The target was a DUF4406 domain-containing protein: MEEIKRNPLPKLECGMAYLAHPYAPYAPVAKSSKVFAKVFAGEIKEANVEETGDIAYKIMKKYPNLTIISPLHAYSFLEGKNMEETEILRYDFRLLNNCTLLILSGYWRQSKGCMSEYGYAKAKGIRIYEYVDGTLYPLE

The starting binder was a nanobody, numbered sequentially along its chain: QLQLVESGGGLVQAGGSMRLSCAASGSLKYYIVGWHRQAPGKQRELVAAIARGKIDYDDSVKGRFTISRDNTKNTVYLQMNSLKVEDTAVYYCARPEKVPGFFAYWGQGTQVTVSS

Modelled complex:
């Protein structure tokens, strides 16, 4: 009934912004679709990286005083290496800890990685925003 | 939000051909798009999928069906040749996300009926 009112991030806000976005395929799908997810796992990852880059560009244009850091791009050299997901996440936390805000994008609530970054930011008192159609809104 | 609209279904004789279209209201650039079908009393099954230059077909339609995409029109096509009575189903265009059960964007479906 009453709409939820959220003041967007000021357009001239300064700082280092950590852009979180889902990466890996979410397991498992309905029985009729499980081959689909397995066959296209790589294409899902590539699409997520591309979408993250396009989101980063849109944020950069609207919030010119933010420095955008995407872990999917910053650690892209890890693709194809034998590194445990928990180890990768530890490096993500180091990067996030050097940022003044976390930006959540895509279907982040359904991503284990994004939810971990959310929990980390909450524990450290890092400000949390979400990306909605070009605008950054505070999450809490 | 993203809408998918299927068209092109109808009645066709066995051995015939039909082309289905799936028009999207927005870009399909980042997504895998699949054609699925559901025959009466059966589970919905993936028939063909396309993403980023990769295509895959269910074995039952391989060689008879061709999926393609026109990114300038945000449209995915399914060319169905050598149709069989067992191809009778409602055909759905879908953009499944990586999250099970939460992010499947489905059209309303288009009926394909193959008569002998």
């Amino acid at each position: 009934m009453e709409e939820i009112k959220r003041n967007p991030l000021p357009k001239l806000e300064c700082g280092m912004a950590y852009l979180a976005h889902p990466y890996a395929p979410y397991a498992p799908v309905a029985k009729s679709s499980k081959v689909f997810a397995k066959v296209f796992a790589g294409e899902i990852k590539e699409a997520n990286v591309e979408e993250t880059g396009d989101i980063a560009y849109k944020i950069m244009k609207k919030y010119p005083n933010l420095t955008i850091i995407s872990p999917l791009h910053a650690y892209s050299f890890l693709e194809g290496k034998n590194m445990e997901e928990t180890e990768i996440l530890r490096y993500d936390f180091r990067l996030l800890n050097n940022c003044t805000l976390l930006i959540l994008s895509g279907y982040w609530r359904q991503s284990k990685g994004c939810m971990s970054e959310y929990g980390y930011a909450k524990a450290k008192g890092i400000r949390i925003y979400e990306y909605v159609d070009g605008t950054l809104y505070p999450l809490e | 939000q993203l809408q998918l609209v299927e068209s092109g279904g109808g009645l066709v004789q066995a051995g015939g051909s039909m082309r289905l279209s799936c028009a999207a209201s927005g870009s399909l650039k980042y997504y895998i798009v699949g054609w699925h079908r559901q025959a009466p009393g059966k589970q919905r099954e993936l028939v063909a999928a396309i993403a980023r230059g990769k295509i895959d077909y269910d074995d039952s339609v391989k060689g008879r069906f061709t999926i393609s995409r026109d990114n300038t029109k945000n449209t995915v096509y399914l060319q169905m040749n050598s149709l069989k009575v067992e191809d009778t189903a409602v055909y759905y265009c879908a953009r499944p996300e990586k999250v099970p059960g939460f992010f499947a964007y489905w059209g309303q479906g288009t009926q394909v009926t193959v008569s002998s």

All structures and binding outcomes described here were predicted by computation, and none was measured in an experiment.

## Candidate 1: F102P

Given F102P in the binder's CDR3, the model expected weaker binding than for the starting design, which served as the reference, the best design so far. F102 had no consistent contact with the target, yet with proline there the binder could not be placed reliably. The contacts did not explain the loss, though proline may have restricted the shape of the loop.

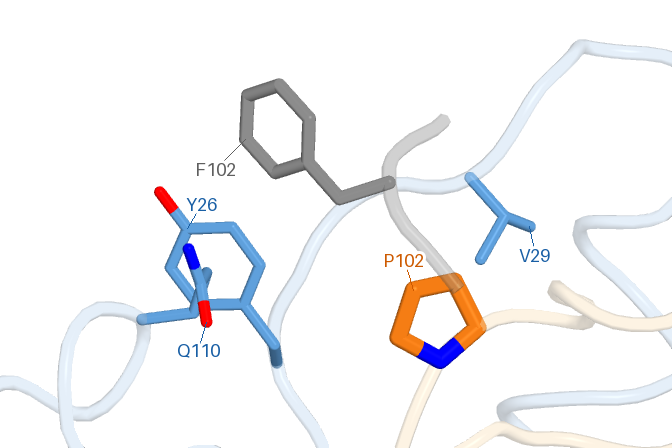
F102P is overlaid on the reference pose near target Y26, V29 and Q110, with the old side chain gray, the new one orange and target residues blue. The close-ups each come from a single predicted structure, whose polar contacts are dashed; the discussion ignores those that don't recur across predictions.

## Candidate 2: Y30R, I32V and R52H

The candidate carrying Y30R and I32V in CDR1 and R52H in CDR2 showed a large loss in predicted affinity. In the reference, binder Y30 lay against target E50, E51 and D54, binder I32 against target F36, F40 and I44, and binder R52 formed salt bridges with target E46 and E50. No dependable complex emerged afterward. Both charged and hydrophobic contacts were at stake, so no single replacement could be blamed.

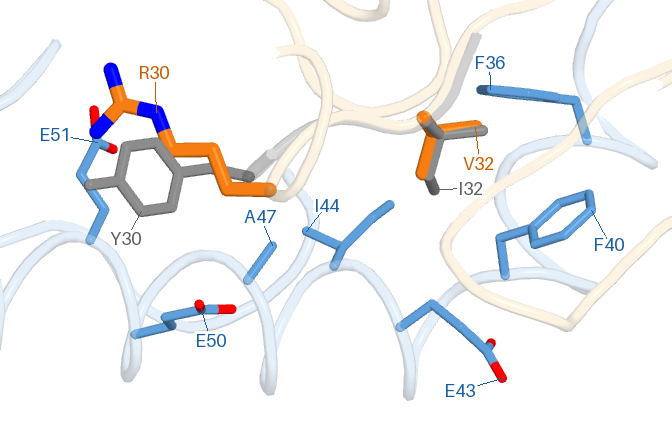
Y30R and I32V are overlaid on the reference pose beside target F36, F40, I44, E50 and E51.

## Candidate 3: Y30W, P100D and F102M

For predicted binding, Y30W with the CDR3 replacements P100D and F102M was very harmful. Binder Y30 had donated a hydrogen bond to target D54, and binder P100 had rested on target Y26. The new binding geometry was uncertain. Tryptophan lacks the tyrosine hydroxyl and aspartate adds negative charge near an acidic surface, but their effects could not be separated from that of F102M.

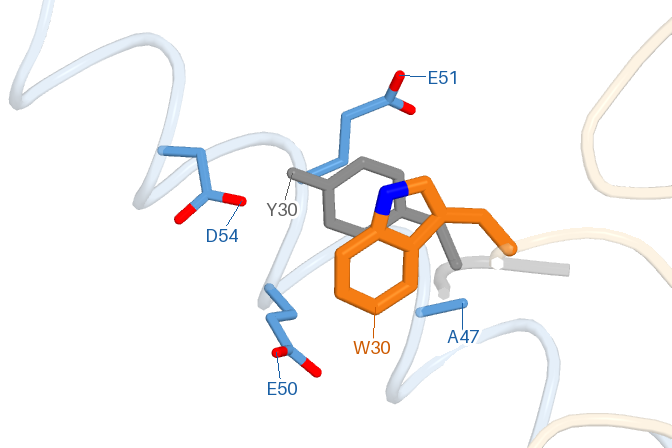
Y30W is shown with target A47, E50, E51 and D54.

## Candidate 4: Y30H

The Y30H replacement badly hurt modelled binding. This one change left the binder without a well-defined position on the target. Histidine is shorter than tyrosine, so it probably could not both cover target E50 and E51 and reach D54.

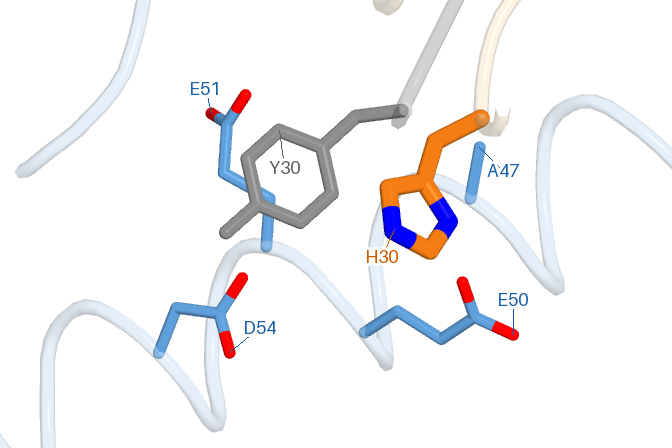
Y30H is shown beside target A47, E50, E51 and D54.

## Candidate 5: K54R, P100V and F103L

Given K54R, P100V and F103L, the candidate was expected to fall short of the reference in binding. Binder K54, in CDR2, had hydrogen-bonded to the backbone of target V39 while lying along target F40 and E43. In CDR3, P100 had touched target Y26, while F103 had no regular partner. Arginine preserved the positive charge, but the complex was too uncertain to show which replacement mattered.

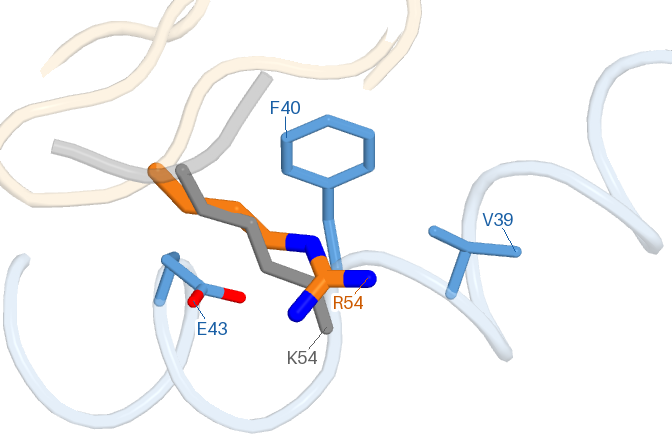
K54R is shown with target V39, F40 and E43.

## Candidate 6: K98G

Given K98G in CDR3, the model expected improved binding. The lysine had leaned on target Y26, whereas glycine hydrogen-bonded to that residue through its own main chain, including a backbone-to-backbone bond. The binder shifted, and its E97 left target Y107 to meet target P28 and bond with the backbone of target V29 and A30. Binder I32 lost contact with target F40.

Glycine has no side chain and allows unusual backbone angles, which plausibly let CDR3 draw closer to this target loop. K98G was carried forward in the new reference.

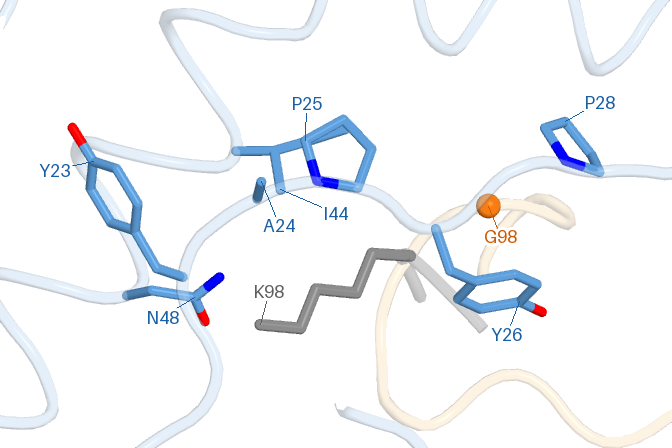
K98G is shown with target P25, Y26, P28, I44 and N48.

## Candidate 7: A51L

The A51L candidate, altered in CDR2, showed a gain in computed affinity. Alanine had touched target F40 and E43, and leucine also reached I44, probably filling more of the hydrophobic space along the helical surface.

The binder moved again. Its Y31 and R95 gained hydrogen bonds to target E51 and Y107 respectively, and its I32 returned to target F40. In exchange, binder K54, P96 and E97 lost their respective contacts with target V39, F36 and P28. The reference now carried K98G and A51L.

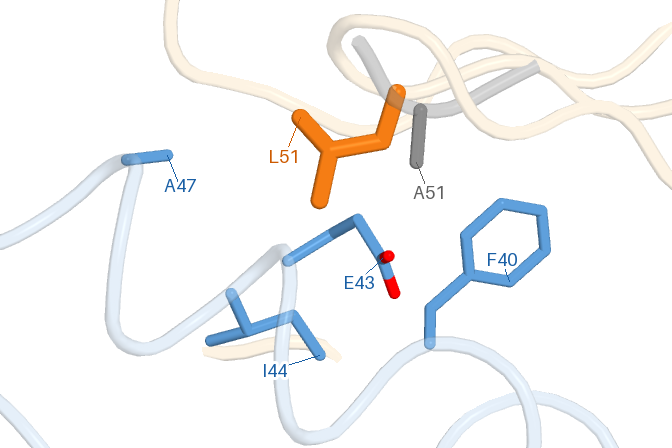
A51L is shown with target F40, E43, I44 and A47.

## Candidate 8: F102P

For predicted binding, F102P was inconsequential in this background. Binder F102 now lay against target V29, and proline kept that contact. Binder V99 gained target I44 but lost a backbone hydrogen bond to target Q110, and binder Y31 lost its bond to target E51. The same replacement had been harmful in candidate 1, suggesting that tolerance of proline depended on how the loop was seated. It was not kept.

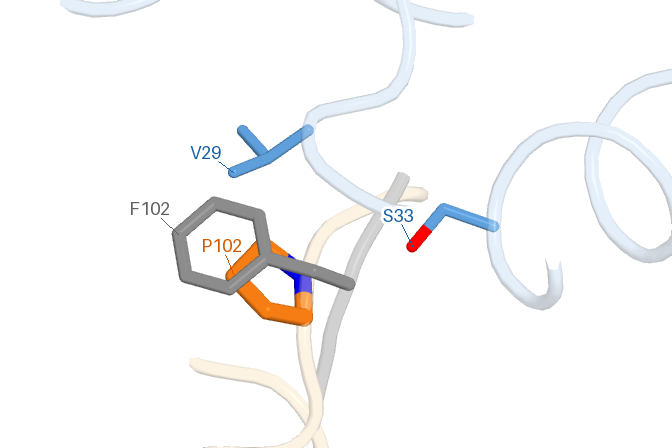
F102P is shown with target V29 and S33.

## Candidate 9: P100G

The P100G replacement was neutral for modelled binding. Binder P100 now rested on target I44, while glycine only grazed I44 and Y26. The neighboring binder V99 picked up target I44 and N48, perhaps offsetting this and the contacts lost at target Y107 and Q110. The reference kept its proline.

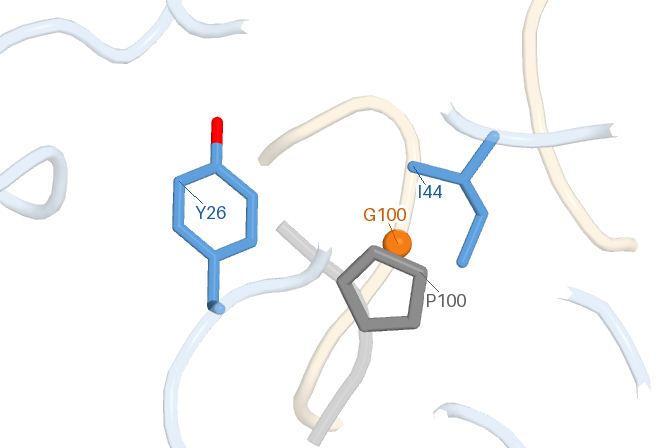
P100G is shown with target Y26 and I44.

## Candidate 10: K29Y

Given K29Y in CDR1, the candidate was expected to bind about as well as the reference. Lysine had formed salt bridges with target E50 and D54, whereas tyrosine lay against E50 and hydrogen-bonded to it. Binder R52 gained a salt bridge with target E43, which may have compensated, and binder D56 took over from F103 in touching target F36. The reference was unchanged.

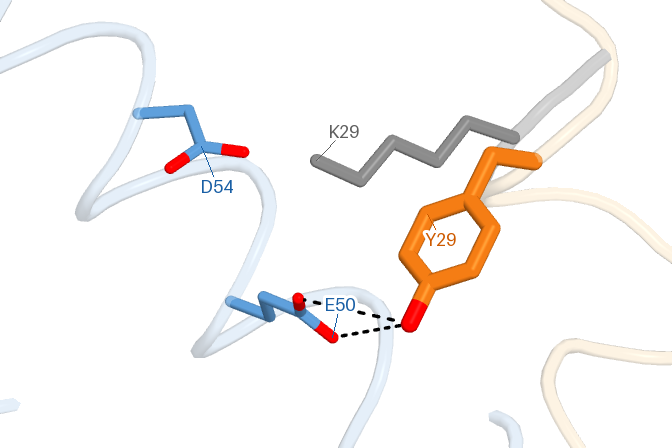
K29Y is shown with target E50 and D54.

## Candidate 11: L51N, R52H and K54M

With L51N, R52H and K54M together in CDR2, the model expected greatly diminished binding. The original residues had jointly covered target F40, E43, I44 and A47, with binder R52 forming salt bridges to target E46 and E50. The candidate had no trustworthy placement. Losing a hydrophobic side chain and two positive charges was a likely cause, though the share of each was unknown.

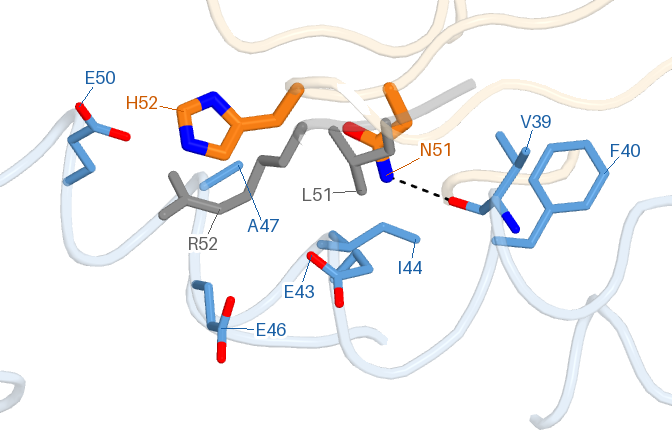
R52H and L51N are shown with target F40, E43, I44, E46 and E50.

## Candidate 12: I32P, L51E and P100Y

The candidate with I32P, L51E and P100Y suffered a large loss in predicted affinity. Binder I32 had contacted target F36 and F40, and binder L51 and P100 had both reached target I44. The new contacts could not be established. Proline may have distorted the backbone at 32, and glutamate at 51 may have been repelled by target E43, but neither was tested apart from P100Y.

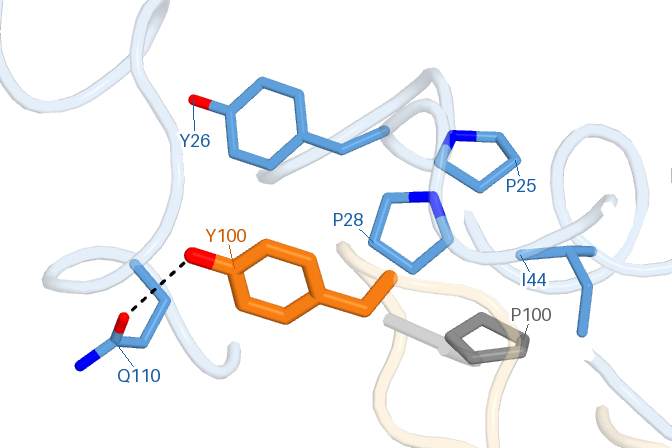
P100Y is shown with target P25, Y26, P28, I44 and Q110.

## Candidate 13: I55T, P100F and F102N

For predicted binding, the combination of I55T, P100F and F102N was beneficial. Where binder P100 had touched only target I44, phenylalanine spread across S33, F36, A37 and I44. Binder N102 stayed against target V29 and added hydrogen bonds to the backbone of V29 and A30, which a phenylalanine side chain cannot make. Position 55, in CDR2, merely brushed target F40 before and after.

Binder K54 also regained its bond to target V39, and binder E97 replaced R95 as the hydrogen-bond partner of target Y107. The contacts pointed toward the CDR3 replacements, although none of the three was isolated. All were carried into the new reference.

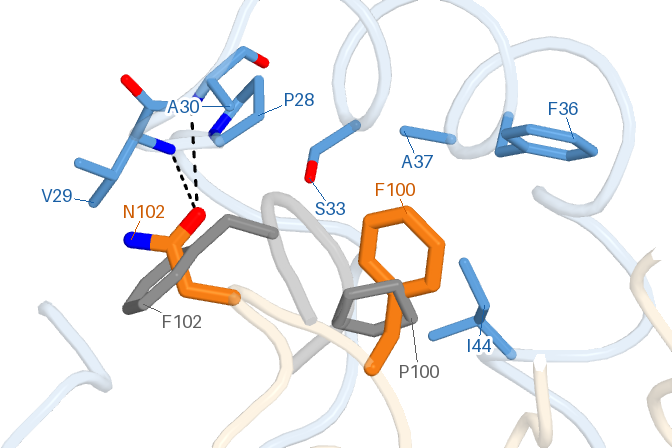
P100F and F102N are shown with target V29, A30, S33, F36, A37 and I44.

## Candidate 14: E97V

The E97V replacement in CDR3 made little difference to computed binding. Valine gave up the hydrogen bond to target Y107 but remained against that residue. The bond therefore seemed dispensable, as is common where water can substitute for a polar partner. The reference retained E97.

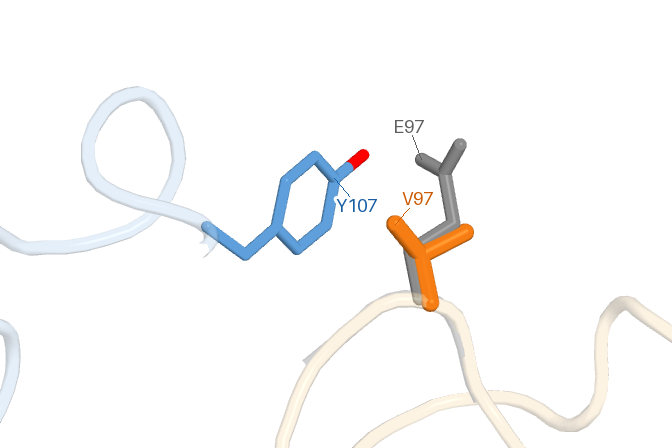
E97V is shown with target Y107.

## Candidate 15: F100L

Given F100L, the candidate was expected to bind less well than the reference. Leucine held on to target A37 and I44 but traded S33 and F36 for P25 and Y26. Among other rearrangements, binder Y30 no longer lay against target D54, and binder I32 replaced D56 at target F36. A branched side chain may have fitted this surface less comfortably than a flat ring, and F100 stayed.

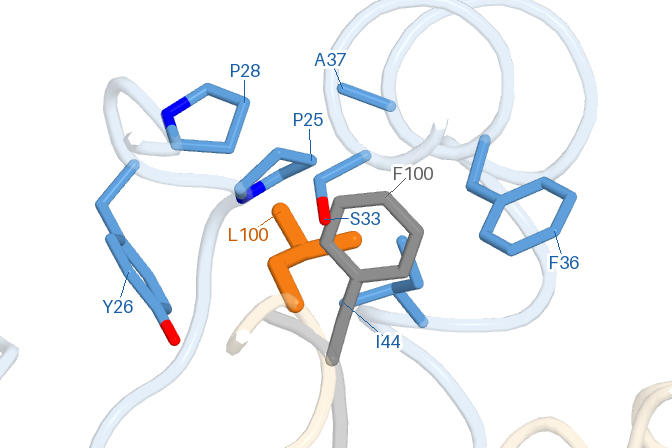
F100L is shown with target P25, Y26, S33, F36, A37 and I44.

## Candidate 16: Y30N

With Y30N, the model expected diminished binding. Asparagine touched target A47 and hydrogen-bonded to E50, but lacked tyrosine's contacts with E51 and D54. Binder K29 also lost its salt bridge to target D54. As with histidine earlier, a shorter side chain seemed unable to span this acidic stretch, and the reference kept Y30.

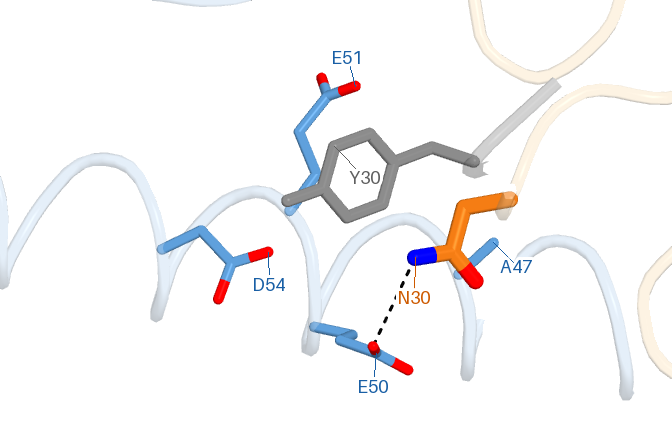
Y30N is shown with target A47, E50, E51 and D54.

## Candidate 17: L51I, E97Q and F100S

The candidate with L51I, E97Q and F100S showed essentially no change in predicted affinity. Isoleucine preserved the contacts with target F40, E43 and I44, and glutamine those with target Y107. Serine lost target S33, F36 and A37, but kept I44 and hydrogen-bonded to the backbone of target Y26. That bond may have compensated in a way leucine could not, or the other replacements may have helped. The reference stood.

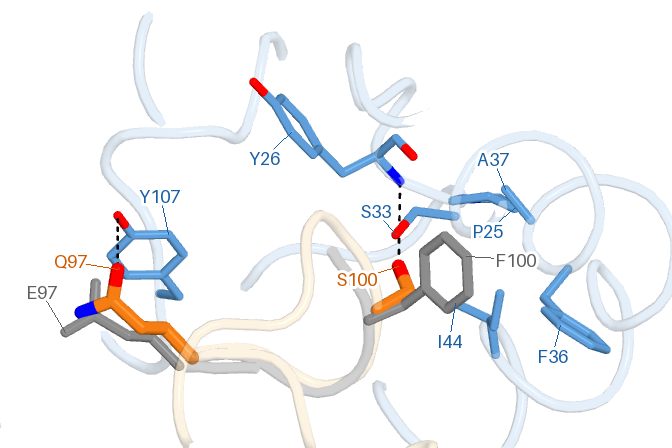
F100S and E97Q are shown with target Y26, S33, F36, A37, I44 and Y107.

## What the predictions favored

Candidate 13 was the best overall, with far better predicted binding than the start. It carried A51L, I55T, K98G, P100F and F102N: QLQLVESGGGLVQAGGSMRLSCAASGSLKYYIVGWHRQAPGKQRELVAAILRGKTDYDDSVKGRFTISRDNTKNTVYLQMNSLKVEDTAVYYCARPEGVFGNFAYWGQGTQVTVSS

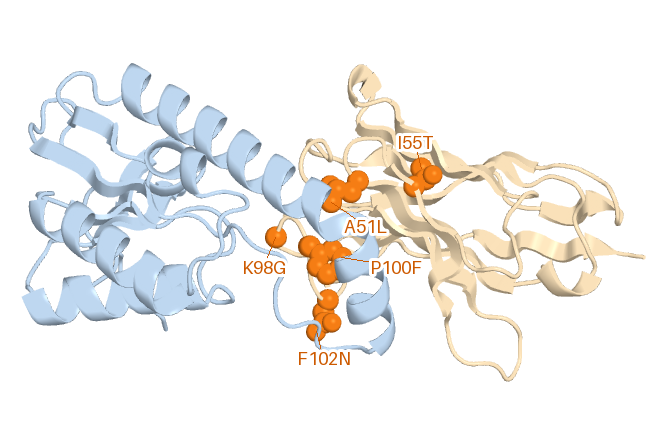
The final complex is shown with the target pale blue, the binder pale orange and the side chains that differ from the start as orange spheres.

Opposite the target's acidic helical residues E46, E50, E51 and D54, the predictions favored hydrogen-bond donors and positive charge. Tyrosine at binder position 30 was the clearest preference. Binder R52 supplied salt bridges, although it was only replaced alongside other residues, and position 29 accepted lysine or tyrosine.

Over target F36, F40 and I44, they favored hydrophobic side chains: leucine or perhaps isoleucine at binder position 51, supported by binder I32, A49 and the framework residue L46. At position 100, phenylalanine was preferred to leucine, though serine was tolerated in one combination. Along the target loop from Y26 to A30, they favored backbone hydrogen bonding, provided by glycine at binder position 98 and apparently by asparagine at 102. Position 97 was permissive.

The predictions argued against shortening binder Y30 and against combinations that removed positive charge from CDR2, made position 51 polar or acidic, or put proline at 32. Proline at 102 was at best neutral.